Q: What surface of the target does the binder cover?

A: A largely hydrophobic patch of helices and adjoining loops on the DjlA N-terminal domain-containing co-chaperone from Paramagnetospirillum marisnigri. Every structure and binding effect described here is computed, not measured.

Q: These are the sequences, numbered sequentially rather than by an antibody scheme.

Target: MFLQHLDAGQRRALVIFAYYVMAADNEVAPEELAIVAALEHELGLEGCIHPGEMLVEPLFSEFPDRRSRMAVMLKLYAVAHADRKIHPKERAMLDDYARRIGLTEAEVAALDQWGQRHTALVEEARRLVEG

Starting nanobody: QVQLQESGGGLVQAGGSLRLSCAASGSISILSAMTWYRQAPGKQREWVATMFPLGKLNYASSVEGRFTLSRDNAKNTVYLQMNSLKPEDTAVYYCNLYRFGASYWGQGTQVTVSS

How do they meet?

A: Binder CDR1 lies against target Y20, A23, N26 and L55. CDR2 covers target Y19, P51, G52, M54 and L55, while CDR3 reaches target Y20 and L55 through E57. Each variant is compared with the reference, the best design so far.

Q: Consider I30->V/Y98->I. Is it predicted to raise, lower or preserve binding?

A: Lower it. The shorter V30 keeps its backbone hydrogen bond to target N26 but loses target A23, while I98 still touches target L55. Binder F100 leaves target V56 and E57. These losses may outweigh new contacts from binder L31 and G101.

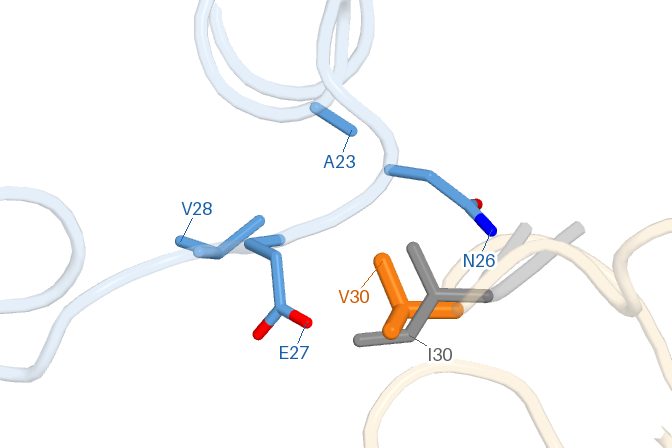
I30->V near target A23 and N26, with the old side chain gray, the new one orange and target residues blue. Throughout, dashed lines are the polar contacts of just the one model drawn; some don't hold up in repeat predictions, and the text doesn't count them.

Q: Does L31->F/F52->I/P53->D/F100->G show enhanced predicted affinity over the reference?

A: No, greatly diminished, and no reliable binding mode emerges. Glycine removes the ring that lay against target Y20 and L55, and aspartate brings charge to hydrophobic target P51, M54 and L55. Either could contribute.

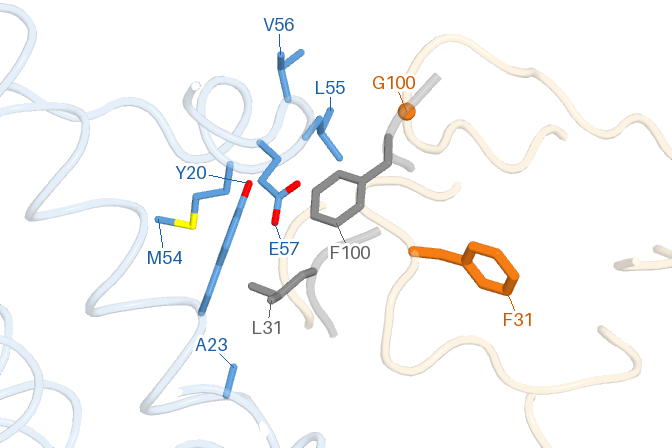
F100->G and L31->F near target Y20, A23 and L55, overlaid on the earlier pose.

Q: How does K56->R/Y98->I/R99->Q/F100->R stack up on predicted binding?

A: Ahead, and it becomes the reference. Like the phenylalanine, R100 touches target Y20 and forms a backbone hydrogen bond with target L55, but it adds a salt bridge to target E57. Arginine plausibly suits this spot by combining a greasy stem with a charged tip.

R56 gives up target P51, while I98 stays against target L55 and Q99 only grazes it. Binder L31 gains target Y19, binder L54 gains target V28, and binder G101 bonds to target L55, backbone to backbone. No single substitution can be credited.

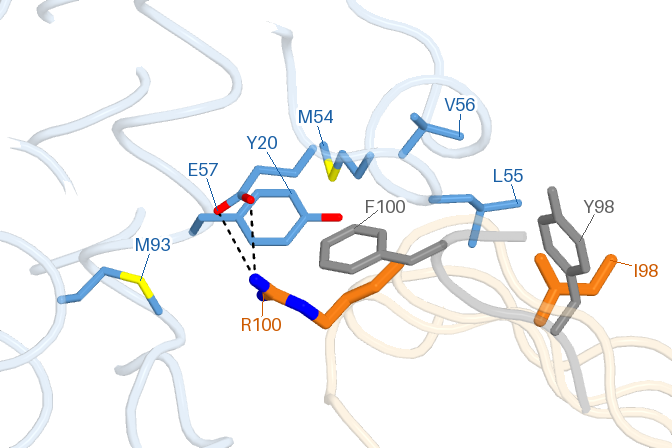
F100->R and Y98->I near target Y20, L55 and E57.

Q: Consider I28->H/I30->L/S32->Y/P53->V. Does predicted binding rise, fall or hold?

A: It falls sharply, leaving the pose uncertain. Binder I30 rested on target A23 and N26, and binder P53 on target P51, M54 and L55. Reshaping both, and losing proline's rigidity, may spoil the fit.

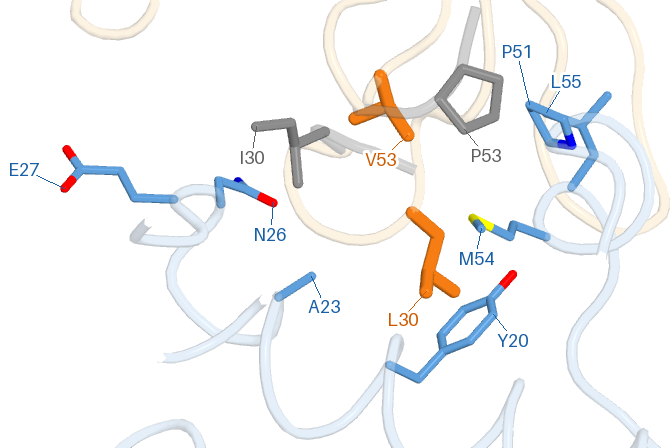
I30->L and P53->V near target A23, N26, P51 and M54, overlaid on the earlier pose.

Q: Does S29->L/I30->V/F52->I/L54->I enhance predicted affinity?

A: No, it is much diminished. V30 contacts target A23, N26 and V28, and I52 meets target P51. However, I54 loses target V28, and binder S27 loses its hydrogen bond to target N26, which L29 only brushes. These modest shifts don't explain so large a drop.

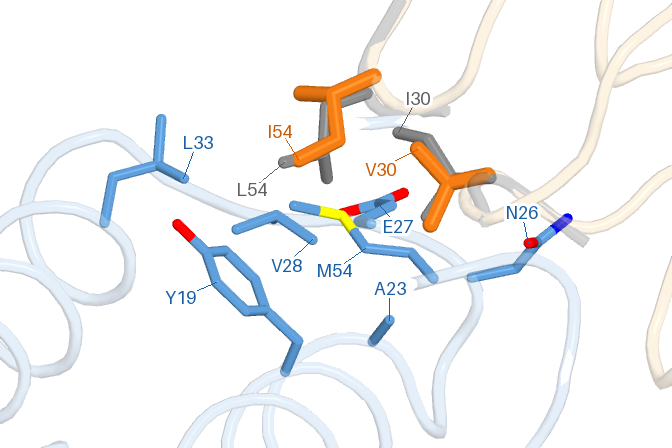
I30->V and L54->I near target Y19, A23, V28 and M54.

Q: How does L31->T/R100->Q compare on predicted binding?

A: Far behind, with no dependable pose. Binder L31 nestled among target Y19, Y20, A23 and M54, a space threonine is probably too small and polar to fill. Neutral glutamine cannot form the salt bridge to target E57.

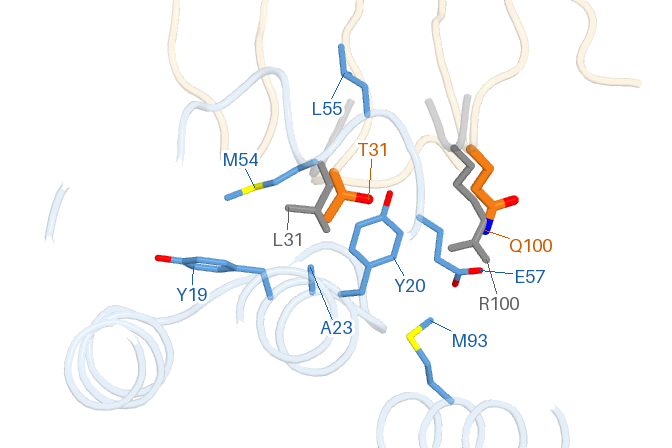
L31->T and R100->Q near target Y19, Y20, M54 and E57.

Q: Consider S29->W/I30->L/L31->R/R100->K. Is binding predicted to rise, fall or hold?

A: Fall steeply, and the binder cannot be placed reliably. Lysine retains the charge facing target E57, but arginine introduces one where leucine met the hydrophobic cluster around target Y19. That is a plausible cause, though not isolated.

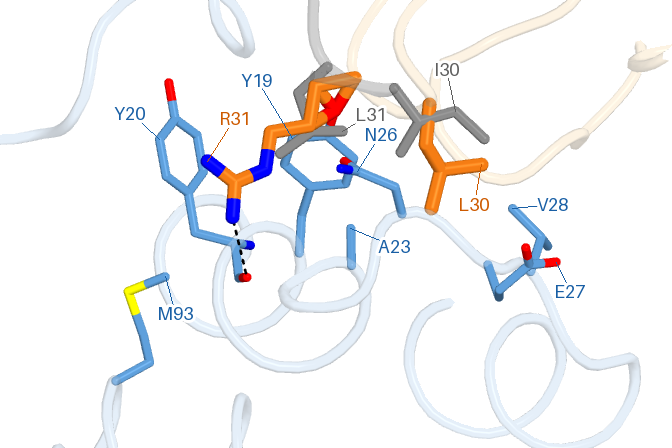
L31->R and I30->L near target Y19, Y20, A23 and N26.

Q: Does I28->L/I30->W improve predicted affinity?

A: No, it drops greatly, without a trustworthy pose. Binder I28 hardly reached target N26, whereas I30 sat against both it and target A23. Tryptophan may be too bulky there.

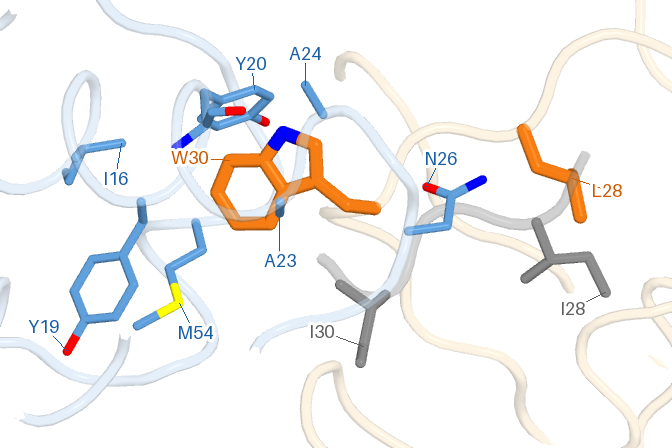
I30->W and I28->L near target A23 and N26, overlaid on the earlier pose.

Q: Where does F52->L/G101->L stand on predicted binding?

A: Behind the reference. Binder position 52 skims target P51 either way. L101 gains target V56 but loses glycine's backbone bond to target L55, and binder I98 also leaves that residue. Glycine's flexibility may allow the close backbone approach.

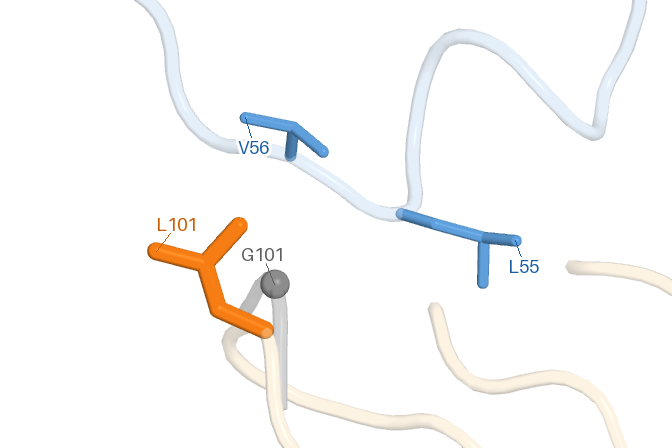
G101->L near target L55 and V56.

Q: Consider S29->F/A33->P/R100->Q/G101->S. What happens to predicted binding?

A: It falls a long way, and the pose is unresolved. Glutamine again removes the charge facing target E57. Binder A33 and G101 both met target L55, and replacing them may distort the backbone around it.

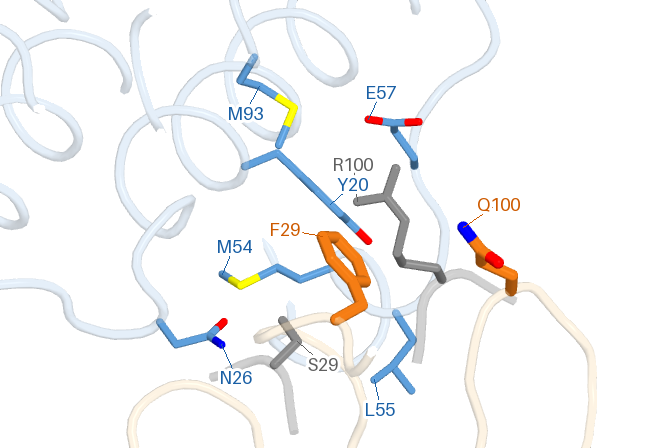
R100->Q and S29->F near target Y20, N26 and E57, overlaid on the earlier pose.

Q: Does S29->L/I30->V show enhanced predicted affinity?

A: Yes, and it becomes the reference. V30 keeps isoleucine's contacts with target A23 and N26 and adds a backbone hydrogen bond to the latter, perhaps offsetting the bond binder S27 loses. L29, like serine, scarcely meets target N26. The same pair fared much worse alongside F52->I/L54->I, implicating one or both of those CDR2 substitutions.

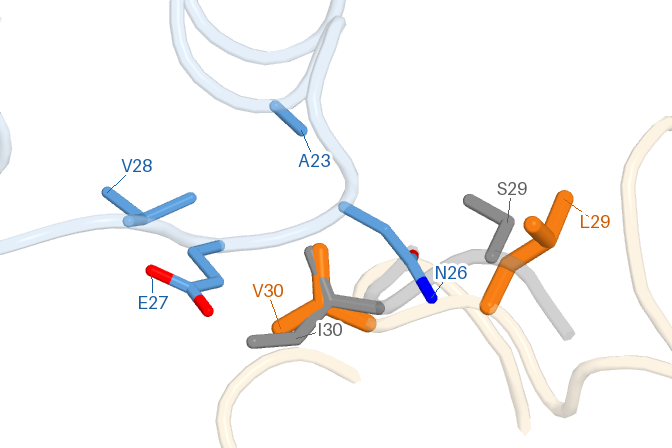
I30->V and S29->L near target A23, N26 and V28.

Q: How does L29->S/S32->A stack up on predicted binding?

A: Behind. Binder positions 29 and 32 only graze target N26 and L55, respectively, before and after. Binder S27 regains its bond to target N26 and binder R56 reaches target P51, so the contacts don't account for the decline.

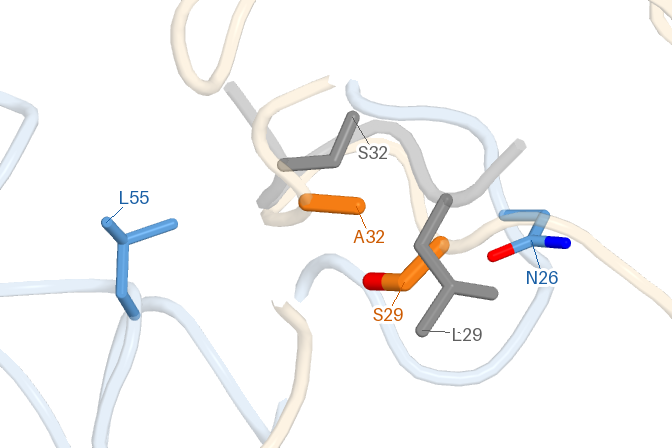
L29->S and S32->A near target N26 and L55.

Q: Consider L29->S/F52->L. Is it predicted to raise, lower or preserve binding?

A: Preserve it, and the reference stays. Binder F52 now rests on target P51 and G52, whereas leucine just brushes P51, so the ring's contacts seem dispensable. Position 29 remains peripheral.

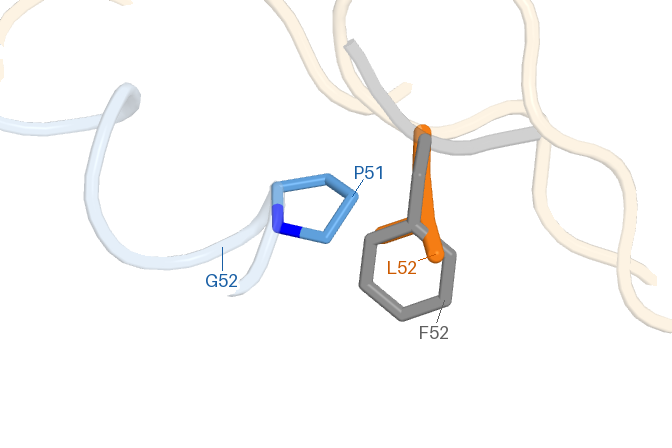
F52->L near target P51 and G52.

Q: Does I28->L/L31->I/P53->G/G101->P enhance predicted affinity?

A: No, it is greatly diminished, with no clear pose. Proline lacks the backbone NH that binder G101 may donate to target L55. Glycine at 53 removes the ring against target P51, M54 and L55, and isoleucine may fit leucine's niche at 31 poorly.

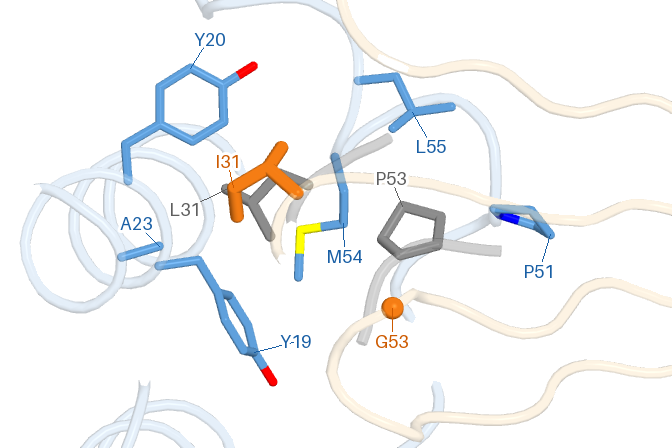
L31->I and P53->G near target Y19, Y20, P51 and M54, overlaid by their positions in the loops.

Q: How does L29->V/P53->L/L54->F/G101->Y fare on predicted binding?

A: Far behind, and its placement is uncertain. Binder P53, L54 and G101 lay against target M54 or L55, and enlarging all three may crowd that surface.

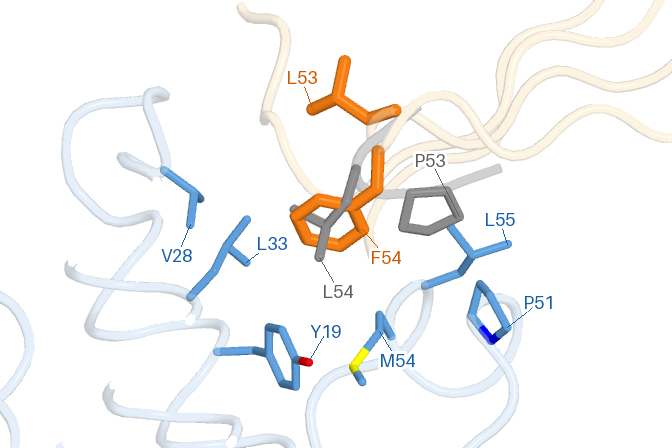
L54->F and P53->L near target Y19, V28, P51 and M54.

Q: Consider S32->A/F52->L. Does predicted binding rise, fall or hold?

A: It holds, so the reference is unchanged. A32, like serine, only skims target L55. L52 trades the ring's packing on target P51 and G52 for glancing contact with target H50 and P51, again at no apparent cost.

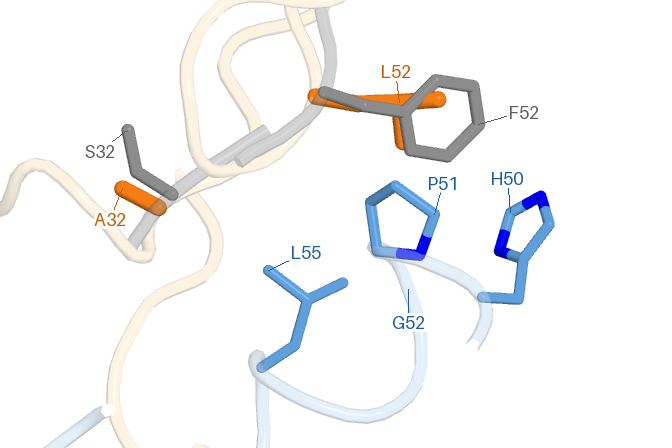
F52->L and S32->A near target H50, P51, G52 and L55.

Q: Which design is best overall?

A: The one carrying S29->L/I30->V/K56->R/Y98->I/R99->Q/F100->R. It is predicted to bind far better than the start, with a confidently modelled interface.

Final nanobody: QVQLQESGGGLVQAGGSLRLSCAASGSILVLSAMTWYRQAPGKQREWVATMFPLGRLNYASSVEGRFTLSRDNAKNTVYLQMNSLKPEDTAVYYCNLIQRGASYWGQGTQVTVSS

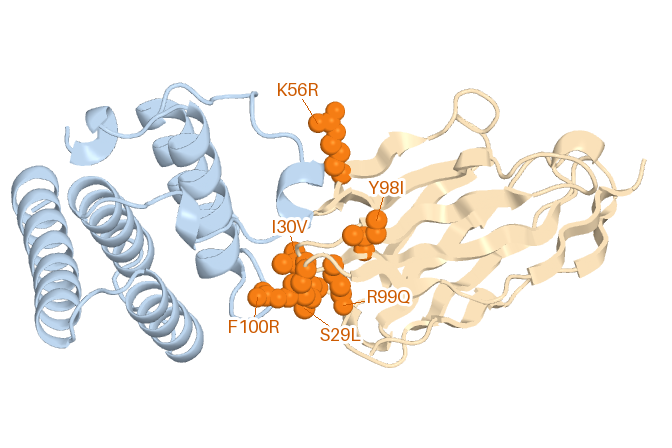
The whole final complex, with the target pale blue, the binder pale orange and side chains that differ from the start as orange spheres.

Q: What does this target want from a binder?

A: The predictions favor compact hydrophobic side chains. Binder L31 fits among target Y19, Y20, A23 and M54, binder P53 and L54 flank target M54, and binder A33 and I98 meet target L55. Valine at binder 30 suits target A23 and N26, with backbone bonds from positions 28 and 30 holding N26.

In CDR3 they favor arginine at 100, pairing with target E57, and glycine at 101, with both backbones bonded to target L55. Binder position 52 appears to tolerate leucine.

They disfavor charged or polar residues at binder 31, bulk at 30, replacing P53, L54 or G101, and losing the charge at 100. Because substitutions always came in groups, these preferences remain inferences.